# Engineering a nanobody against a HigA antidote protein

The starting design is a 124-residue nanobody modelled against a HigA family addiction module antidote protein from Rhodobacterales.

Target sequence: MVLQNPVHPGEILKAEFLAELGLSAGNLAKAARVPLARIEGILRQEMDLTADMAIRLSKYLGTSPEFWLNLQRNYDHGIATS

Starting nanobody: QVQLVESGGGLVQTGDSLRLSCAASGRTFGILPMGWFRQAPGKERELVAAIFSKSGITYYADFAKGRFTISRDNAKNMLYLRMSSLKPEDTAVYYCAAELYSPGRPEDEELVYWGQGTQVTVSS

Co-folded model of the target and the binder:
Amino acid sequence: MVLQNPVHPGEILKAEFLAELGLSAGNLAKAARVPLARIEGILRQEMDLTADMAIRLSKYLGTSPEFWLNLQRNYDHGIATS
Amino acid sequence: QVQLVESGGGLVQTGDSLRLSCAASGRTFGILPMGWFRQAPGKERELVAAIFSKSGITYYADFAKGRFTISRDNAKNMLYLRMSSLKPEDTAVYYCAAELYSPGRPEDEELVYWGQGTQVTVSS
Repeated sequence: MVLQNPVHPGEILKAEFLAELGLSAGNLAKAARVPLARIEGILRQEMDLTADMAIRLSKYLGTSPEFWLNLQRNYDHGIATS
Repeated sequence: QVQLVESGGGLVQTGDSLRLSCAASGRTFGILPMGWFRQAPGKERELVAAIFSKSGITYYADFAKGRFTISRDNAKNMLYLRMSSLKPEDTAVYYCAAELYSPGRPEDEELVYWGQGTQVTVSS
């Protein structure tokens, strides 16, 4: 059980998508038509996953946009209360 | 194409523990999470906890941290929620949910599947 760290959407993107699908950050950025720096910032947990990014990732990865938005909301809440 | 069936709800007293179970069948899970949600009368459905299939990463709502534990048994296709230190505020219908992904899907295609729910009632 992991109760002590808020989980950033970048950790999920890395562990559940990039690693599983064999995608590099560069491949994802090109395919989703987003700046590489934005993807890398999210993966390094240095940037928020914005609504625009949620839409773009959902279209390419086949999730709902809400999937990503909920992850970011949970992270923000966890940071604010820690 | 995924069927989810919850069990383990019931009437308990404040301070008790309870374990909910969710059996998944049909198309098993992709790389996305399973989770528990709850809905009390007059309130919106809210996330309780979620767990991701590959990484085992978990999420908990604030009210659940330290009291509830989500886990899964991949061999049995089971999802669990162990609830301890139950309070009257935890009274709700608890739902199992699974989210799948489908690249290239039509925009209105269903990705989220829900069970029928199991009632948990915590008396004071």

All structures and binding effects here are computed, not measured, with each verdict reflecting how a structure prediction model rates the interface. Numbering is sequential along each chain, not by an antibody scheme.

All three binding loops meet the target. In CDR1, Ile31, Leu32 and Pro33 together cover target Phe17 and Phe67. In CDR2, Phe52 lies against target Ile12, Glu16, Phe67 and Leu71, while Lys54 and Ser55 hydrogen-bond to target Glu16. CDR3 follows the target loop from Gly62 to Ser64. Each variant mutates the best nanobody so far, called the parent sequence, and is compared with it.

## 1. p.Phe52Asn and p.Glu99Ser

Predicted affinity falls sharply with this pair, and no reliable pose emerges. Asparagine gives up the ring beside target Ile12 and Phe67, while serine may be too short to keep Glu99's hydrogen bond to target Ser64. Either could be responsible.

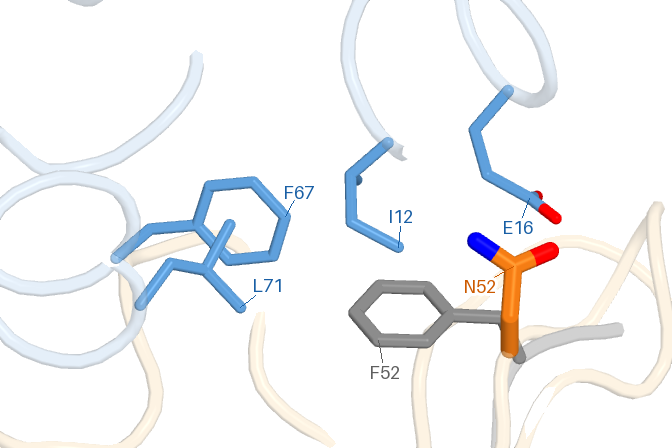
Mutation p.Phe52Asn is overlaid on the parent pose, with the old side chain gray, the new one orange, and target Ile12, Glu16, Phe67 and Leu71 blue. Each close-up shows one of several predicted models, with close polar atoms joined by dashes; some don't hold up in repeat predictions, and the text doesn't count them.

## 2. p.Leu111Thr

This mutation is disfavored by the calculation. Leu111 rests against target Thr63, which the shorter threonine may not reach in this arrangement, although the variant's placement is uncertain.

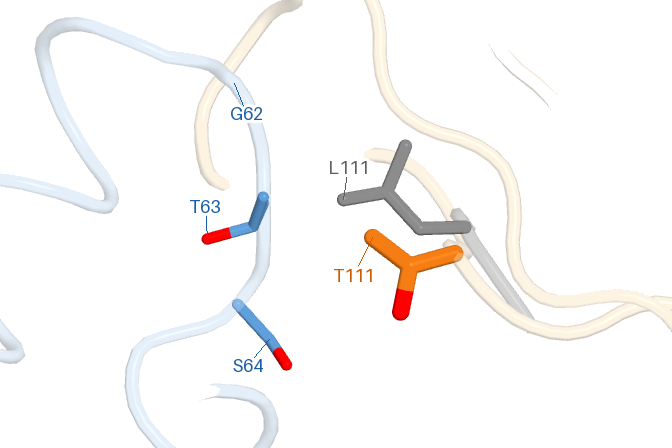
Mutation p.Leu111Thr appears with target Gly62, Thr63 and Ser64.

## 3. p.Arg105Trp

Predicted affinity is lower with tryptophan. Arg105 in CDR3 has no consistent target partner and the variant has no dependable pose, so contacts do not explain the loss.

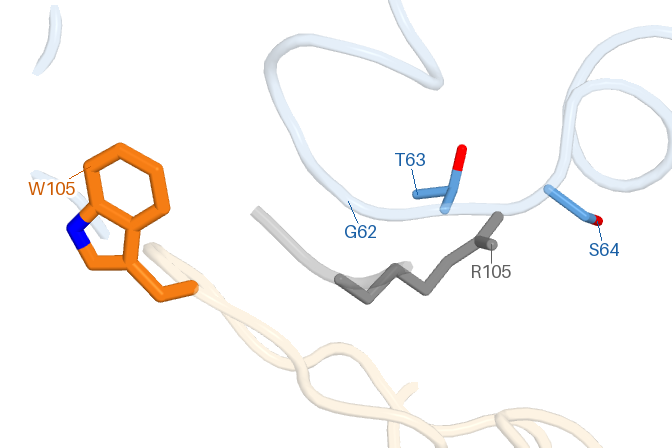
Mutation p.Arg105Trp is overlaid on the parent pose near target Gly62, Thr63 and Ser64.

## 4. p.Ser55Thr, p.Ile57Thr, p.Ser102Gly and p.Pro103Leu

The calculation strongly disfavors this set, leaving its pose unresolved. Ile57 normally contacts target Val7, Glu11 and Ile12, and threonine offers less hydrophobic surface. The mutations also alter Ser55 and Ser102, which hydrogen-bond to target Glu16 and Gly62 respectively, so no cause is isolated.

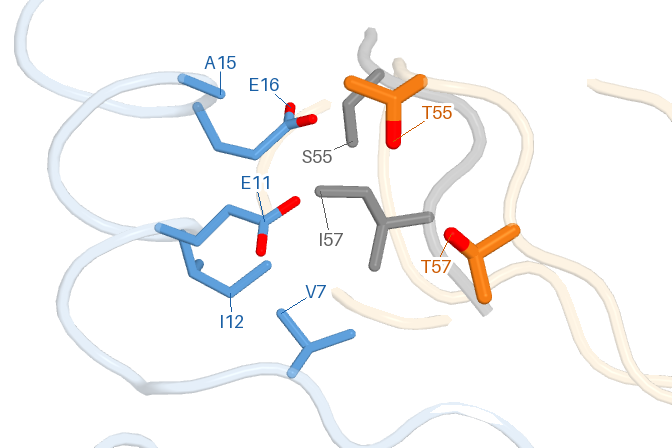
Mutations p.Ile57Thr and p.Ser55Thr appear with target Val7, Glu11, Ile12 and Glu16.

## 5. p.Ser55Met, p.Leu100Met, p.Arg105Asn and p.Leu111Trp

Predicted affinity is much lower, with no clear binding mode. Methionine lacks the hydroxyl that Ser55 offers target Glu16, and tryptophan might crowd target Thr63. Leu100 and Arg105 have little target contact to lose.

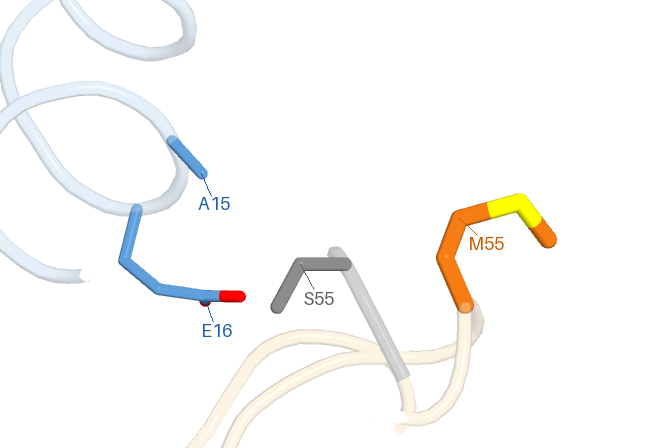
Mutation p.Ser55Met is overlaid on the parent pose beside target Ala15 and Glu16.

## 6. p.Ile31Glu and p.Arg105Phe

Together these mutations cause a steep fall in predicted affinity. Ile31 touches target Phe17, an unlikely partner for a carboxylate, particularly with acidic target Glu16 nearby. The pose is uncertain, however, and replacing Arg105 may also contribute.

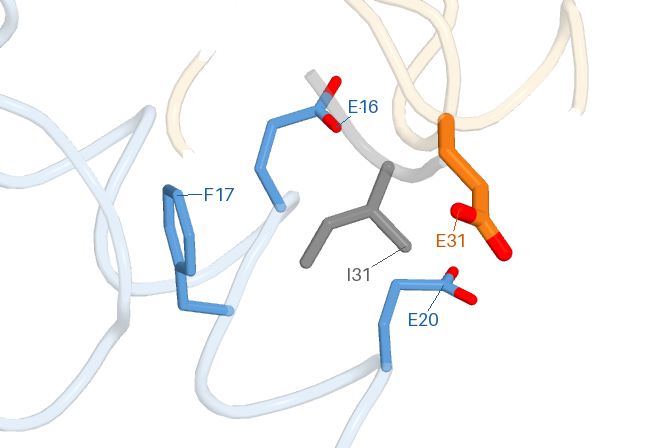
Mutation p.Ile31Glu appears with target Glu16, Phe17 and Glu20.

## 7. p.Ser102Leu and p.Arg105Gly

This variant is heavily disfavored by the calculation and cannot be placed reliably. Ser102 makes a backbone hydrogen bond with target Gly62. Leucine retains the necessary atoms, but its bulk or glycine's flexibility could change the loop's shape.

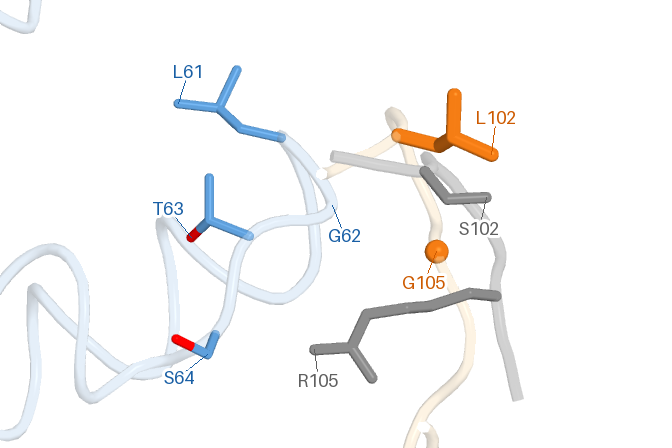
Mutations p.Ser102Leu and p.Arg105Gly are overlaid on the parent pose along target Leu61 to Ser64.

## 8. p.Leu32Tyr and p.Phe52Ile

Predicted affinity drops greatly, and the pose is undetermined. Leu32 and Phe52 both contact target Phe67. Enlarging one while shrinking the other plausibly spoils their fit, since hydrophobic packing depends on shape.

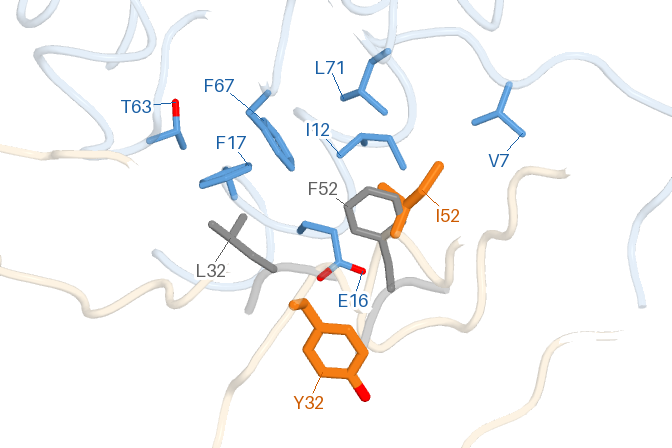
Mutations p.Phe52Ile and p.Leu32Tyr are overlaid on the parent pose near target Ile12, Phe17, Phe67 and Leu71.

## 9. p.Phe52Tyr, p.Ser53Ala, p.Ser55Asp and p.Ile57Met

These CDR2 mutations give far lower predicted affinity. Aspartate replaces a hydrogen-bond donor to target Glu16 with a potentially repelling charge, and tyrosine brings a hydroxyl to a largely nonpolar patch. Without a trustworthy pose or separate variants, both explanations remain tentative.

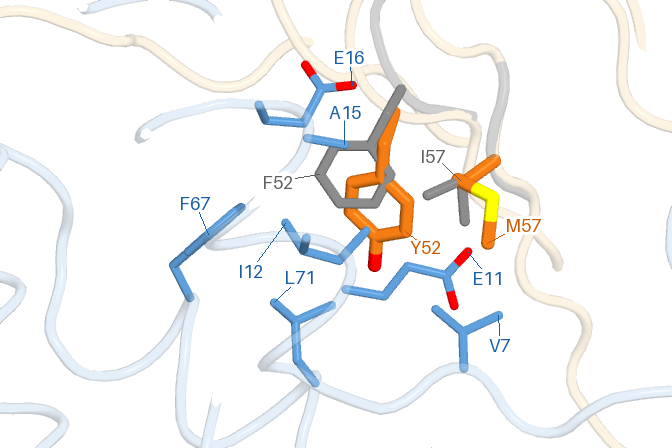
Mutations p.Phe52Tyr and p.Ile57Met are overlaid on the parent pose near target Val7, Ile12, Glu16 and Phe67.

## 10. p.Pro33Leu

Predicted affinity rises, and this variant becomes the parent sequence. Leucine keeps proline's contact with target Phe67, while Leu32 gains target Glu16 and Tyr101 loses target Thr63. A larger side chain on a less constrained backbone may let CDR1 settle more closely.

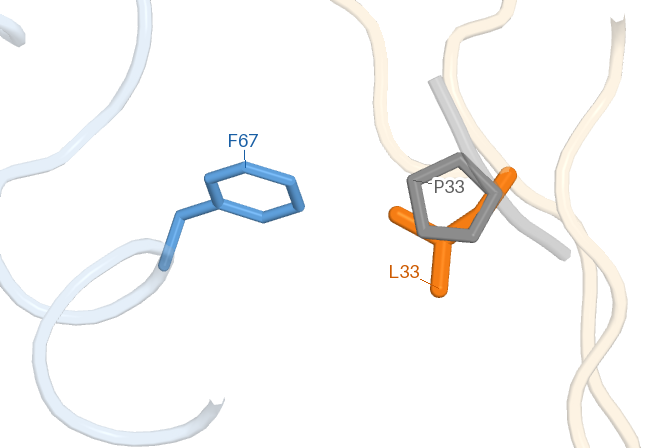
Mutation p.Pro33Leu appears with target Phe67.

## 11. p.Tyr101Asp

The calculation strongly disfavors aspartate here. Tyr101 lies against target Phe17 in the parent sequence, and a short, charged side chain probably cannot replace that aromatic packing. No convincing pose remains.

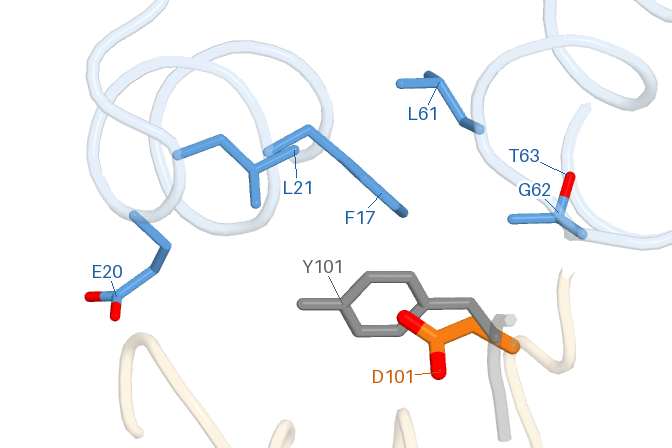
Mutation p.Tyr101Asp appears with target Phe17, Glu20, Leu21 and Thr63.

## 12. p.Gly30His and p.Pro103Tyr

Predicted affinity is higher, and both mutations are carried forward. Pro103 touches only target Leu61, whereas tyrosine also reaches target Leu21 and Tyr60 and forms a backbone hydrogen bond with Leu61. His30 finds no regular partner, which suggests, without proving, that position 103 drives the gain.

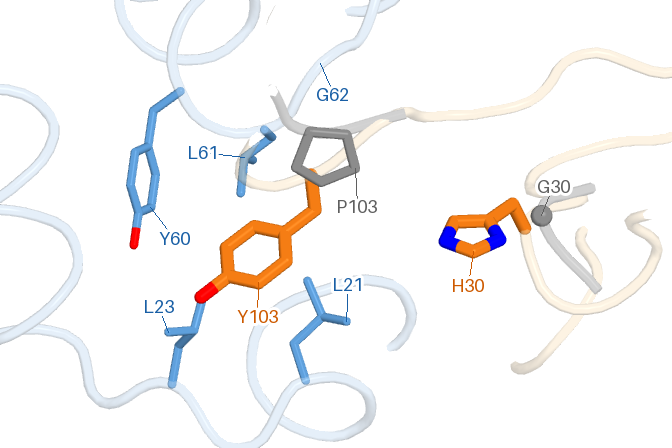
Mutations p.Pro103Tyr and p.Gly30His appear with target Leu21, Tyr60 and Leu61.

## 13. p.Leu111Thr

In the updated parent sequence, this mutation again lowers predicted affinity. Leucine's contact with target Thr63 disappears and threonine establishes no lasting replacement, consistent with insufficient reach in this pose.

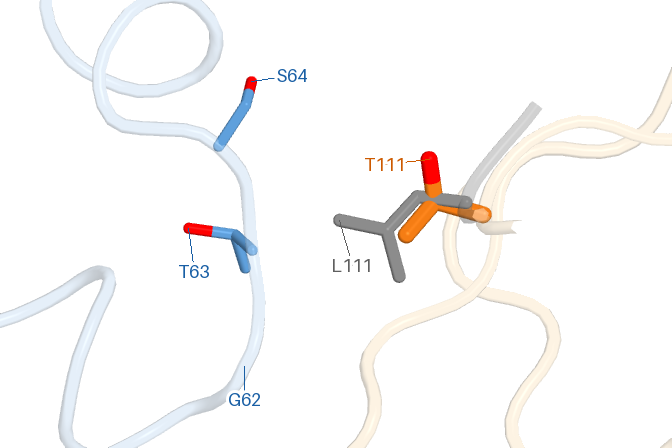
Mutation p.Leu111Thr is shown beside target Gly62, Thr63 and Ser64.

## 14. p.Tyr59Asp, p.Ser102Gly, p.Tyr103Ile and p.Leu111Thr

This combination is strongly favored by the calculation and becomes the parent sequence. The nanobody shifts on the target. Where Tyr59 touched target Leu71, aspartate lies along target Leu3, Gln4 and Asn5, hydrogen-bonding to the backbone of the latter two. A carboxylate is well suited to accepting bonds from exposed backbone amides.

Gly102 bonds to the backbone of target Leu61 instead of Gly62. Ile103 keeps target Leu21 and Tyr60 but releases Leu61, and Thr111 meets target Ser64. Elsewhere, His30 gains target Leu21, Leu33 gains target Met1 and Leu3, and Phe52 loses target Leu71.

No single mutation can be credited. Notably, p.Leu111Thr, twice disfavored alone, is accommodated here, perhaps because the shift gives it a partner.

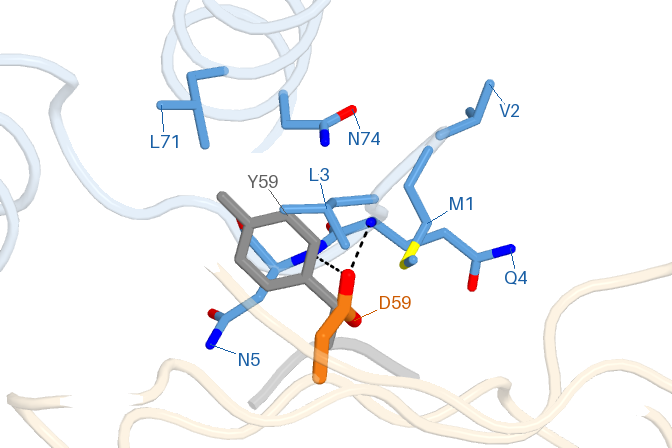
Mutation p.Tyr59Asp appears with target Met1 to Asn5, Leu71 and Asn74.

## 15. p.Asp59Ala

Predicted affinity falls steeply. Alanine touches target Met1 and Leu3 but cannot make aspartate's hydrogen bonds to target Gln4 and Asn5. Framework contacts change too: Phe37 loses target Met1, and Leu47 trades target Gln4 for Met1. This single mutation supports an anchoring role for the carboxylate.

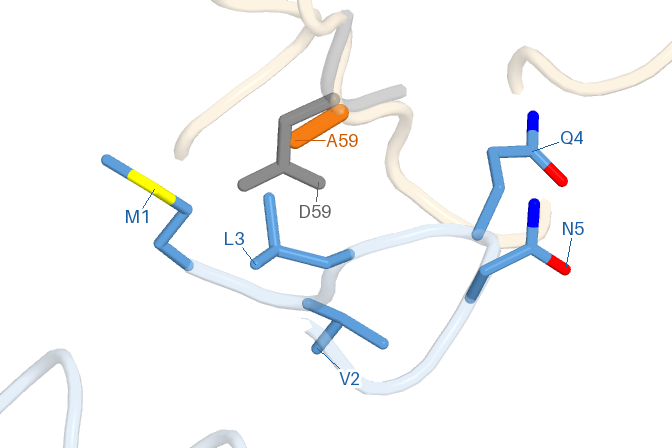
Mutation p.Asp59Ala appears with target Met1 to Asn5.

## 16. p.Leu32Phe and p.Asp59Tyr

The pair is disfavored by the calculation. Phe32 retains target Phe17 and Phe67 while exchanging target Glu16 for Thr63. Tyr59 returns to target Leu71, and Leu33 leaves target Met1 and Leu3 for Phe67. Losing these N-terminal contacts probably outweighs any gain, although phenylalanine's own effect is unknown.

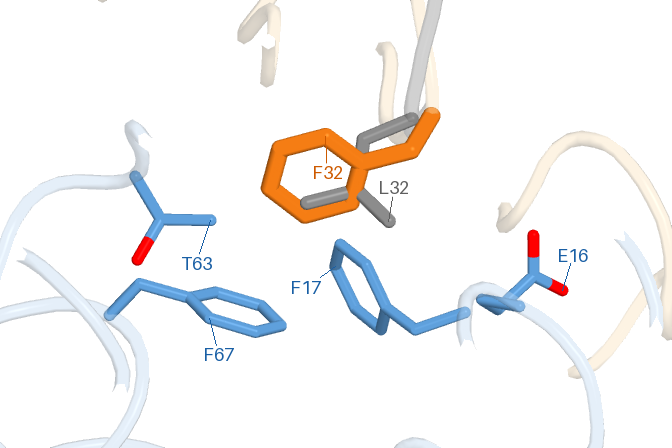
Mutation p.Leu32Phe appears with target Glu16, Phe17, Thr63 and Phe67.

## 17. p.Asp59Tyr, p.Tyr101Phe, p.Gly102Thr and p.Val112Pro

Predicted affinity is far lower, and the pose moves. Tyr59 keeps only target Leu3, and Phe101 only target Phe17. Thr102 loses the backbone bond to target Leu61, and Pro112 loses valine's contact with target Met1. Although Ile103 gains target Leu61, every mutated site gives something up, so the cost may be shared.

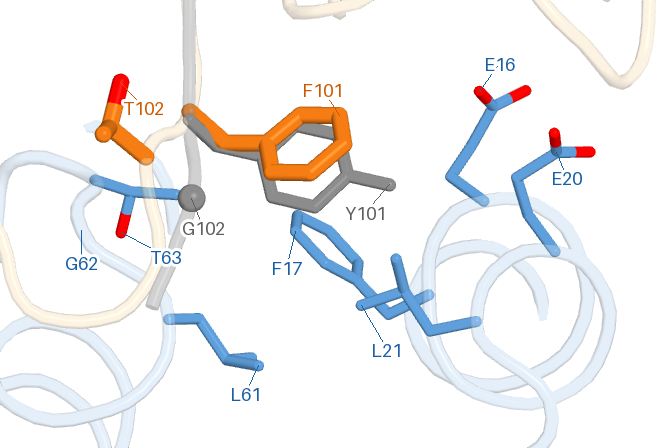
Mutations p.Tyr101Phe and p.Gly102Thr appear with target Glu16, Phe17, Leu21 and Leu61.

## 18. p.Thr58Ser

A large fall in predicted affinity follows this mutation. Thr58 hydrogen-bonds through its backbone to target Asn5, whereas serine merely grazes target Leu3. His30, Leu33 and Glu99 also lose contacts. Threonine's branching may hold the backbone in an extended shape suited to the target's N-terminus.

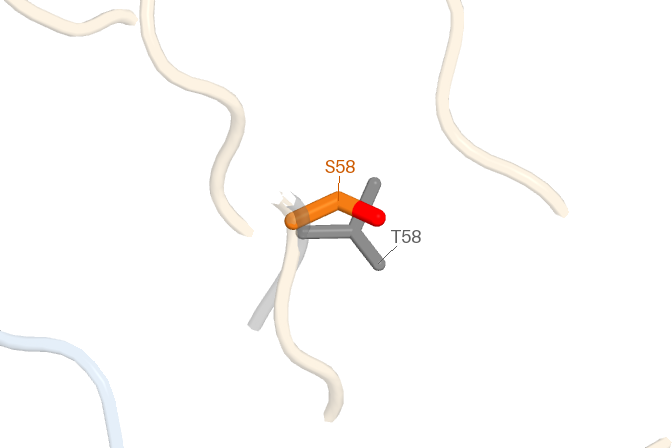
Mutation p.Thr58Ser is shown with no target residue near enough to draw.

## 19. p.Asp59Tyr and p.Tyr101Phe

The calculation heavily disfavors this variant. Tyr59 contacts target Val7 and Leu71 in place of aspartate's N-terminal hydrogen bonds. Phe101 keeps target Phe17 and Leu21 but loses Thr63 and, lacking a hydroxyl, the bond to target Glu16's backbone. Both polar losses plausibly matter, but they are not separated.

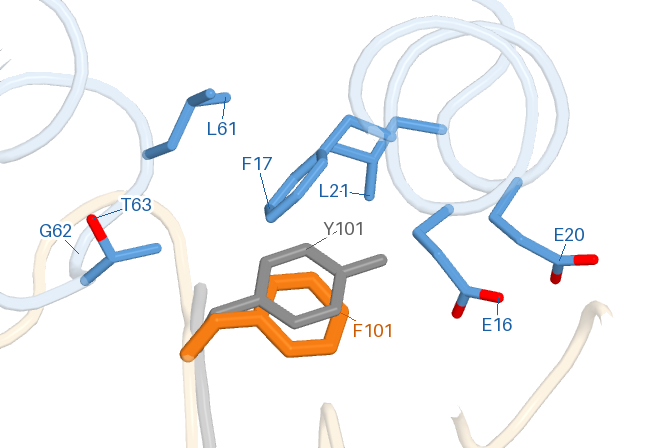
Mutation p.Tyr101Phe appears with target Glu16, Phe17, Leu21 and Thr63.

## The resulting design

Variant 14 is the best overall, with a confidently modelled interface and much higher predicted affinity than the start. It carries p.Gly30His, p.Pro33Leu, p.Tyr59Asp, p.Ser102Gly, p.Pro103Ile and p.Leu111Thr.

Final nanobody: QVQLVESGGGLVQTGDSLRLSCAASGRTFHILLMGWFRQAPGKERELVAAIFSKSGITDYADFAKGRFTISRDNAKNMLYLRMSSLKPEDTAVYYCAAELYGIGRPEDEETVYWGQGTQVTVSS

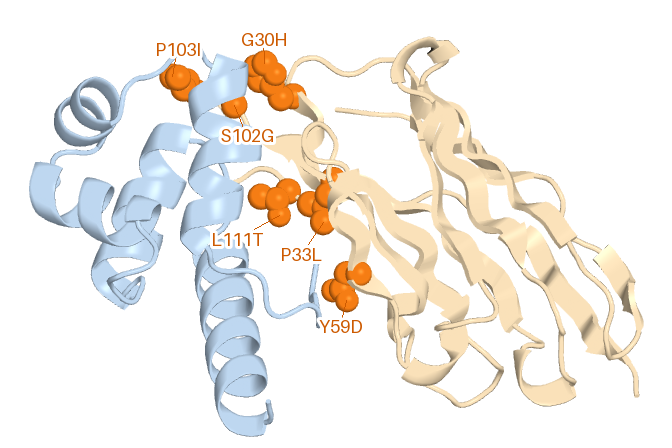
The final complex shows the target in pale blue and the nanobody in pale orange, with side chains that differ from the start as orange spheres.

The predictions favor a binder that combines fitted hydrophobic packing with hydrogen bonds to the target's backbone. Leu32 and aromatic Phe52 cover the patch around target Ile12, Phe17 and Phe67, flanked by Ile57 on target Val7. Tyr101 supplies a ring for target Phe17 and a hydroxyl for target Glu16's backbone, while a sizeable hydrophobic residue at 103 reaches target Leu21 and Tyr60. Ser55 and Lys54 complement acidic target Glu16 and Glu20 with a small donor and a positive charge.

At the target's N-terminus, the predictions favor aspartate at binder position 59 and threonine at 58, with Leu33 alongside. The clearest changes to avoid are removing that carboxylate, trimming Thr58 to serine and replacing Tyr101 with aspartate. Reshaping Phe52 or placing acids at 31 or 55 also appears unfavorable in the calculation, though that evidence comes only from combined mutations.